# Mutating a minibinder against a Bacillaceae group-specific protein

How can a small helical protein cover a surface where aromatic rings lie among charged side chains? Rings generally favor burial, while charges need water or a partner. This is the problem a Bacillaceae group-specific protein poses for our 94-residue minibinder. All structures and binding effects here are computed predictions, not experimental findings.

The target, possibly one domain of the protein: MAEVYNFKDYQKKKKGRSFQDERTTVAIYKSVVHYVHMYIEPQYEEPFEHLTTNICVPELYKYNKGKFLETFASLLAYWNIEPHPESDIPRGEEFNYFPTIGHLCFYIEKRVKGL

The starting binder, our first baseline: MTEEEILEKAEKKFDKIVAAYEKYAEKIKDEKVKKIVLKEKEDYIERFLNFQSLMKEGVINVKKNEKTILDGGDKALEKVVEKYEKELEKEKNQ

Folding the sequences together gives this model.
């Protein structure tokens, strides 16, 4: 019989996250907002007040894949992440793989942690 | 709306999204697609937990972003439903 879990159940299962993991999550988010803000138009006076994890990436870039790819390359360089030949991100599908800032943060986090 | 009320609404939307993933994982017969659905569910759970961490650390202004946060949950649910209803329709047409 499959068990149905709610958010509190999942939160309980993940309660063992270390202080270092939380600091890494924050650092990744800040780097993503920094580089996203660098390449979008119009730029915000206070980017951290506007660029939350739920923000739609394609709309933010006005569907300019070139500017998104520059952002992505900058993030990979900043975190010393090598582009893999076996990347799960097919050319032309970038906005499908990164529909929100949260998806981008999650990708960087997995690559930093070797997951 | 207070920060706490916004978070409660976001958590309820989380519950609906996870339930949708579980519904489609159960209904879809193709085992390769089932595995994809369950992987996406686990990834979504992790992203939401990261969002909660960012709020606890004070880096996301919840009140200023109420609409974006709540609309984001609705859009996430719509995407899950749209994607996997298409998969079910493909199975019925085979």
């Amino acid at each position: 019989m499959a068990e149905v879990y709610n958010f509190k159940d999942y939160q309980k299962k993940k309660k063992g996250r270390s202080f270092q993991d939380e600091r890494t999550t924050v650092a990744i988010y800040k780097s993503v907002v920094h580089y996203v803000h660098m390449y979008i138009e119009p730029q915000y006076e206070e980017p951290f007040e506007h660029l939350t994890t739920n923000i739609c990436v394609p709309e933010l870039y006005k569907y300019n894949k070139g500017k998104f790819l520059e952002t992505f390359a900058s993030l990979l360089a900043y975190w010393n992440i090598e582009p893999h030949p076996e990347s799960d991100i097919p050319r032309g599908e970038e906005f499908n793989y990164f529909p929100t800032i949260g998806h981008l943060c999650f990708y960087i986090e997995k690559r930093v942690k070797g997951l | 709306m207070t920060e706490e009320e916004i978070l409660e609404k976001a958590e309820k939307k989380f519950d609906k999204i996870v339930a949708a993933y579980e519904k489609y994982a159960e209904k879809i017969k193709d085992e390769k697609v089932k595995k994809i659905v369950l992987k996406e569910k686990e990834d979504y759970i992790e992203r939401f937990l990261n969002f909660q961490s960012l709020m606890k650390e004070g880096v996301i202004n919840v009140k200023k972003n109420e609409k974006t946060i709540l609309d984001g949950g609705d859009k996430a649910l719509e995407k899950v439903v749209e994607k996997y209803e298409k998969e079910l329709e493909k199975e019925k047409n085979q």

## R47H+S53D

What happens with histidine at 47 and aspartate at 53, both in helix 2? Predicted affinity decreases sharply, and the mutant cannot be placed reliably. Binder Arg47 had hydrogen-bonded to target His103 and lain against Phe106. Binder Ser53 had hydrogen-bonded to target Glu22, which aspartate might repel.

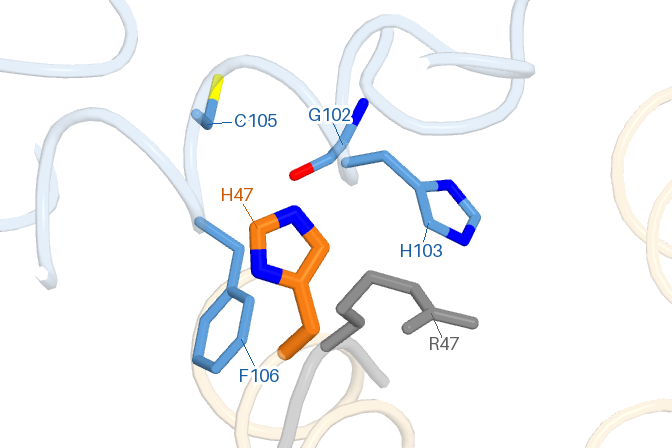
R47H beside target His103 and Phe106, with the old side chain gray, the new one orange and target residues blue. Here and below, any dashes link polar atoms that lie close in one sampled model; the text follows the consensus of the predictions, so the two can differ.

## L54E+K64Q

How do glutamate at 54 and glutamine at loop position 64 fare? There is a large decrease in predicted affinity, with no dependable pose. Binder Leu54 had rested on target Thr25, Val26 and Tyr29, a largely nonpolar patch probably unsuited to charge. Glutamine also cannot reproduce Lys64's salt bridge to target Glu49.

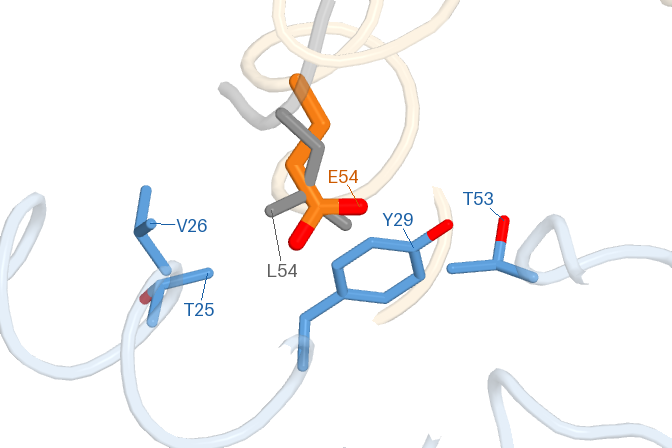
L54E overlaid on the baseline pose, near target Thr25, Val26 and Tyr29.

## T68R+K79F

What about arginine at 68 and phenylalanine at 79, in helix 3? Predicted affinity decreases steeply, leaving the placement uncertain. Binder Thr68 had fitted against target Asn54 and Ile55, where arginine may be too bulky. Lys79 had only grazed target Pro99.

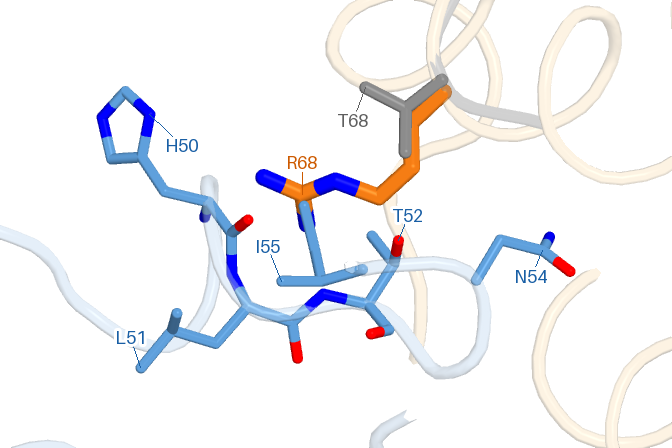
T68R overlaid on the baseline pose, near target Asn54 and Ile55.

## R47E+S53N

Suppose 47 becomes glutamate and 53 asparagine? The mutant shows a large predicted decrease in affinity and no trustworthy pose. Glutamate lacks arginine's reach and flat, hydrogen-donating tip, which plausibly suit target His103 and Phe106. Asparagine may also disturb the bond to target Glu22.

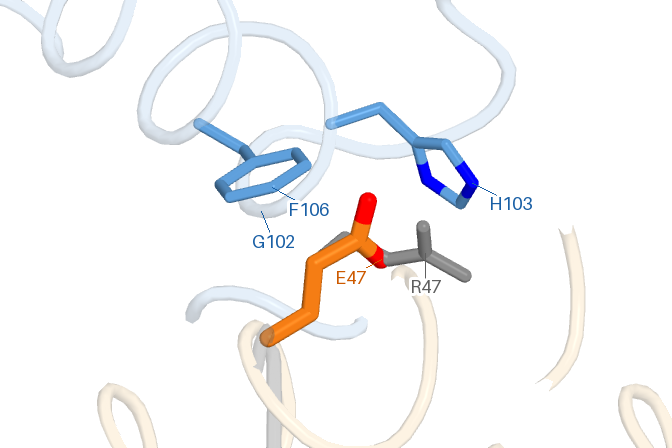
R47E beside target Gly102, His103 and Phe106.

## L49R+L54K

What follows when two helix 2 leucines become basic? Predicted affinity decreases greatly, and the binding mode is unresolved. Binder Leu49 had touched target Phe7 and Lys14, so arginine could meet a like charge. Lysine at 54 would bring charge to the patch around target Val26.

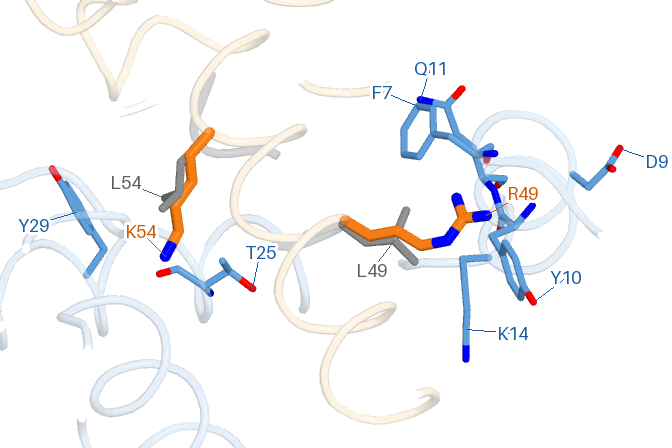
L49R+L54K overlaid on the baseline pose, near target Phe7, Lys14, Thr25 and Tyr29.

## E11M+D15L

And if two helix 1 acids turn hydrophobic? A large decrease in affinity is predicted, without a credible pose. Binder Glu11 had paired with target Lys8, and Asp15 had hydrogen-bonded to the backbone of target Phe7. Neither new side chain can make those bonds.

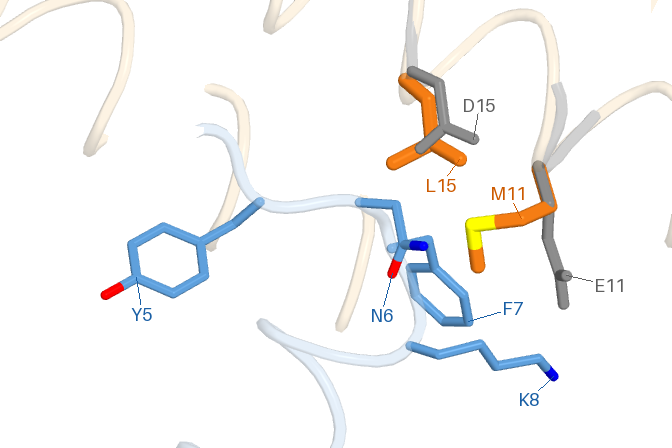
E11M+D15L overlaid on the baseline pose, near target Asn6, Phe7 and Lys8.

## R47Y+V59A

How does tyrosine at 47 do with alanine at loop position 59? Predicted affinity decreases heavily, and no reliable complex emerges. A ring may be a poor substitute for flexible arginine at target His103. Alanine offers less than Val59 did to cover target Val26 and Tyr29.

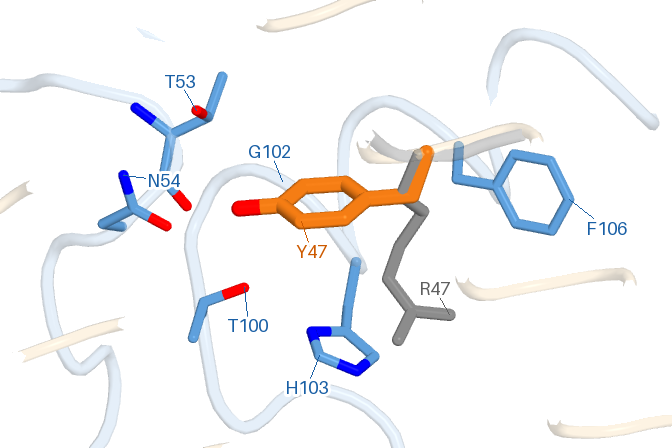
R47Y overlaid on the baseline pose, near target His103 and Phe106.

## E46D+L54T

What comes of shortening residues 46 and 54? The predicted decrease in affinity is large. Binder Asp46 keeps glutamate's contacts with target Lys14 and Phe106, and binder Phe51 settles against target Thr53. Thr54, however, retains only target Tyr29, losing Thr25 and Val26, which makes it the likelier cause.

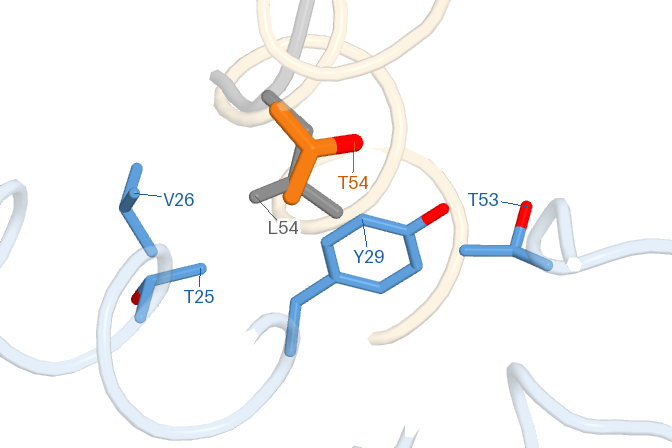
L54T beside target Thr25, Val26 and Tyr29.

## L54R+I69R

What do arginines at 54 and 69 do? Again predicted affinity decreases sharply, with the pose in doubt. Binder Ile69 had only brushed target Asn54, whereas Leu54 had covered the Val26 patch. Acidic, basic and small polar replacements for this leucine have all fared poorly, though always alongside another mutation.

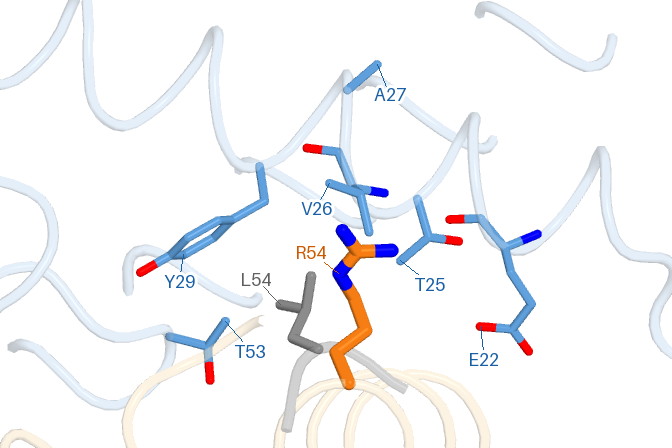
L54R overlaid on the baseline pose, near target Thr25, Val26 and Tyr29.

## E11K+F51D

Now, what of lysine at 11 and aspartate at 51? Predicted affinity increases greatly, and this mutant becomes the baseline. Binder Phe51 had scarcely reached target Thr53, but Asp51 sits against it and hydrogen-bonds, as suits a hydroxyl partner. Lys11 stays on target Phe7 without the Lys8 salt bridge, and binder Thr68 leaves target Asn54. The new bond may explain the gain, but neither mutation is tested alone.

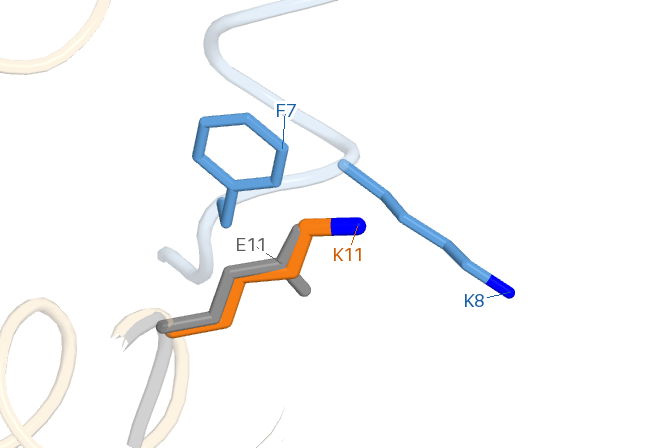
E11K beside target Phe7 and Lys8.

## F14R+D15V

How do arginine at 14 and valine at 15 compare? Affinity is predicted to decrease substantially. Binder Phe14 had lain against target Phe7 and Tyr10, while arginine finds no lasting partner. Val15 touches target Tyr5 but forfeits the backbone hydrogen bond. Binder Phe48 and Leu49 also lose target Phe7 and Glu46 loses Lys14, which new contacts with target Lys13 apparently cannot offset.

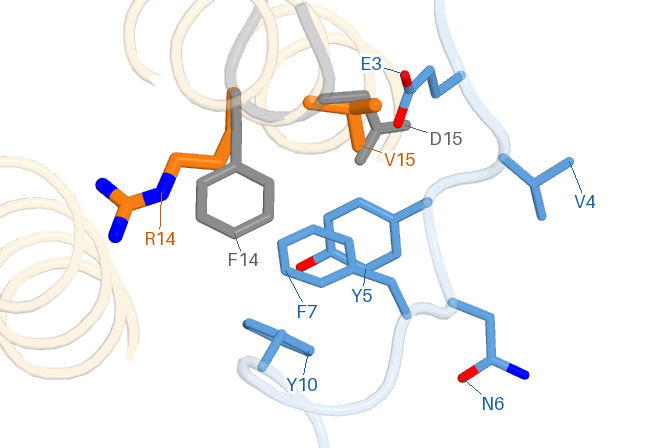
F14R+D15V near target Tyr5, Phe7 and Tyr10.

## D15T+D43V

What if aspartates 15 and 43 become threonine and valine? Predicted affinity decreases drastically, and the placement is unreliable. Binder Asp15 had bonded to the target backbone, and Asp43 had touched target Phe106. Both replacements branch near the backbone, which may also strain their helices.

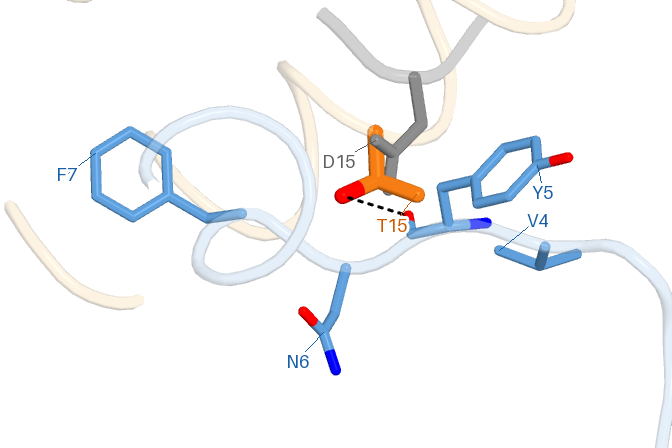
D15T beside target Tyr5, Asn6 and Phe7.

## F48W+Q52L

What do tryptophan at 48 and leucine at 52 bring? Predicted affinity increases, giving a new baseline that retains Lys11 and Asp51. Both old residues had touched target Phe7. Now the broader Trp48 lies against target Tyr10, which Leu52 only skims. Binder Phe14 and Leu49 also leave Phe7, with Leu49 gaining target Tyr10, Lys13 and Arg17, while Glu46 loses its bridge to target Lys14. This regrouping around Tyr10 plausibly accounts for the gain.

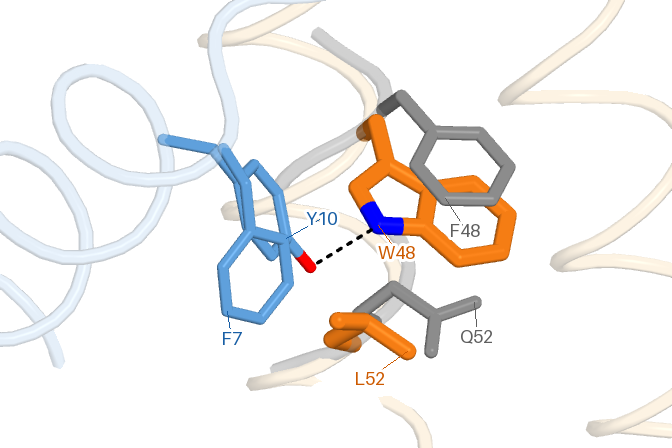
F48W+Q52L beside target Phe7 and Tyr10.

## L49H+K64Y

Where do histidine at 49 and tyrosine at 64 lead? Predicted affinity decreases, and the baseline stands. Leu49 had nestled among target Tyr10, Lys13, Lys14 and Arg17, whose long carbon chains likely suit leucine; histidine hardly reaches Arg17. Tyr64 touches target Glu49 without a salt bridge. The binder shifts, its Glu22 leaving target Tyr5 and its Ser53 losing a bond to target Arg17.

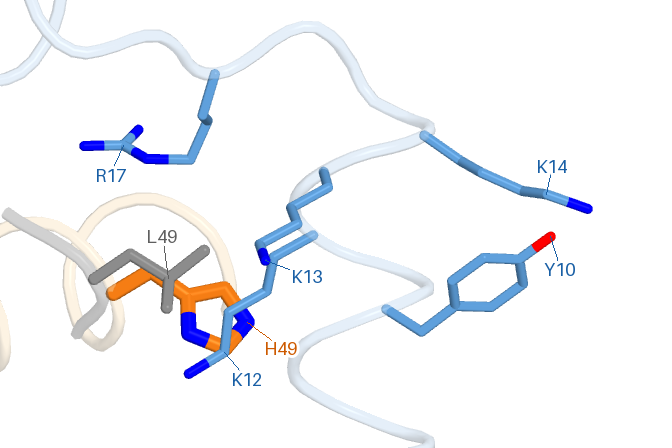
L49H near target Tyr10, Lys13, Lys14 and Arg17.

## F14L+N65P

What is the effect of leucine at 14 and proline at 65? The predicted result is a large decrease in affinity. Leu14 still meets target Tyr10, but Pro65 loses asparagine's contact with target Thr52. Binder Lys64 parts with its salt bridge and Asn50 with its bond to target Thr25, though Lys79 gains target Pro99. Rigid proline may be distorting the loop.

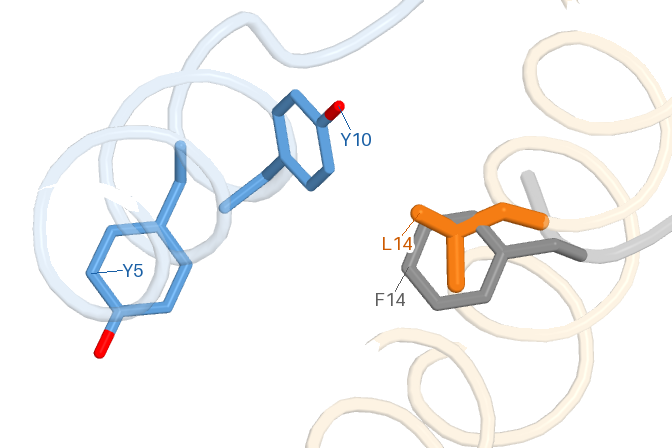
F14L beside target Tyr5 and Tyr10.

## E46D+I60Q

How does aspartate at 46 fare with glutamine at 60? Predicted affinity decreases. Residue 46 stays on target Phe106 but trades its salt bridge from target Lys110 to Lys13. Gln60 keeps isoleucine's contacts with target Tyr29 and Thr52 and adds hydrogen bonds to Thr53. The contacts alone do not explain the loss.

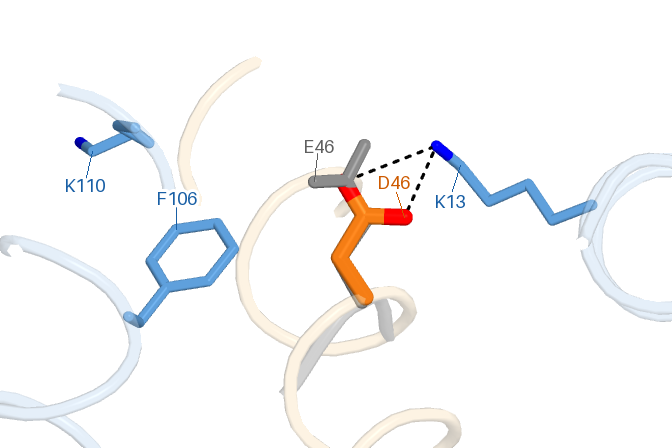
E46D beside target Lys13, Phe106 and Lys110.

## I69E+K79H

What about glutamate at 69 and histidine at 79? A decrease in affinity is predicted. Glu69 hydrogen-bonds to target Thr52 and Asn54, where isoleucine made little contact. However, His79 loses the faint touch on target Pro99, and binder Asn50 its bond to target Thr25. The new bonds may not repay the cost of pulling a charge from water.

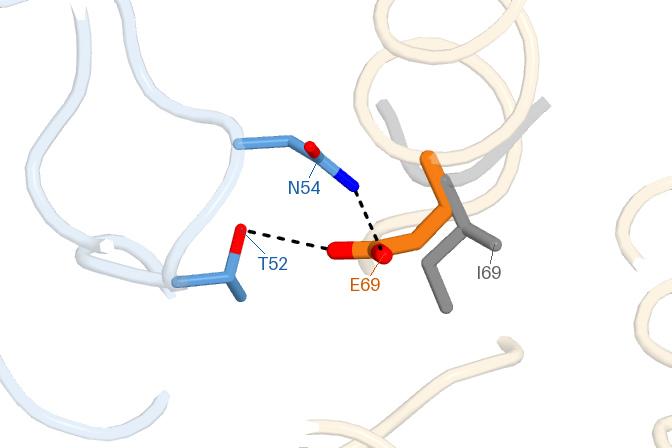
I69E beside target Thr52 and Asn54.

## W48F+D51M

What happens with phenylalanine back at 48 and methionine at 51? Predicted affinity decreases sharply. Methionine loses aspartate's hydrogen bond to target Thr53. Phe48 turns from target Tyr10 to Phe7, joined by binder residues 11, 14 and 52. Binder Leu49 loses target Lys13 and Arg17, and Asn50 its Thr25 bond. Either mutation could be responsible.

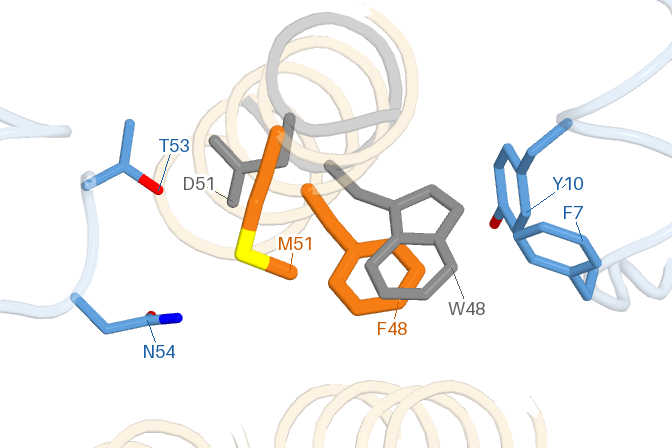
W48F+D51M near target Phe7, Tyr10, Thr53 and Asn54.

## What this target wants from a binder

The best design carries E11K+F51D+F48W+Q52L, with a confidently modelled interface and a large increase in predicted affinity over the start.

Its sequence: MTEEEILEKAKKKFDKIVAAYEKYAEKIKDEKVKKIVLKEKEDYIERWLNDLSLMKEGVINVKKNEKTILDGGDKALEKVVEKYEKELEKEKNQ

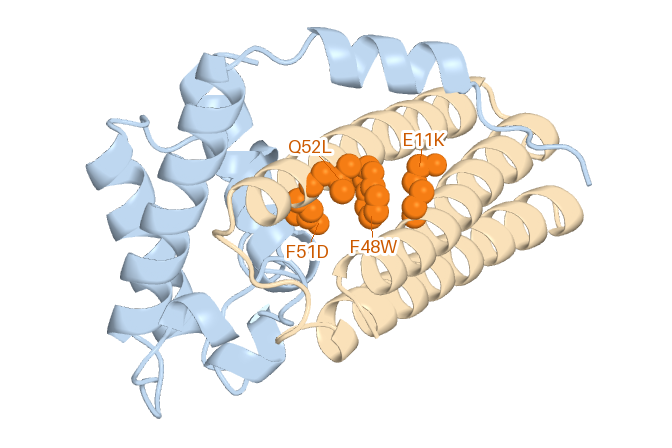
The final complex, with the target pale blue, the binder pale orange and side chains that differ from the start as orange spheres.

Since mutations came in pairs, single-position preferences are inferences. The predictions favor two hydrophobic groups: binder Phe14, Ile45, Trp48 and Leu49 around target Tyr10, and binder Leu54, Val59 and Ile60 around target Tyr29.

They also favor well-matched polar side chains: binder Arg47 at target His103, Asp51 at Thr53, and Asn50 among Arg17, Thr25 and Glu109. Binder Glu42, Glu46 and Lys64 supply opposite charges to target Lys13, Lys110 and Glu49, respectively.

The predictions argue against charge or a small polar residue at binder position 54, replacing Arg47 or Leu49, removing the acid at 15, and proline at 65. Extra hydrogen bonds do not by themselves guarantee higher predicted affinity.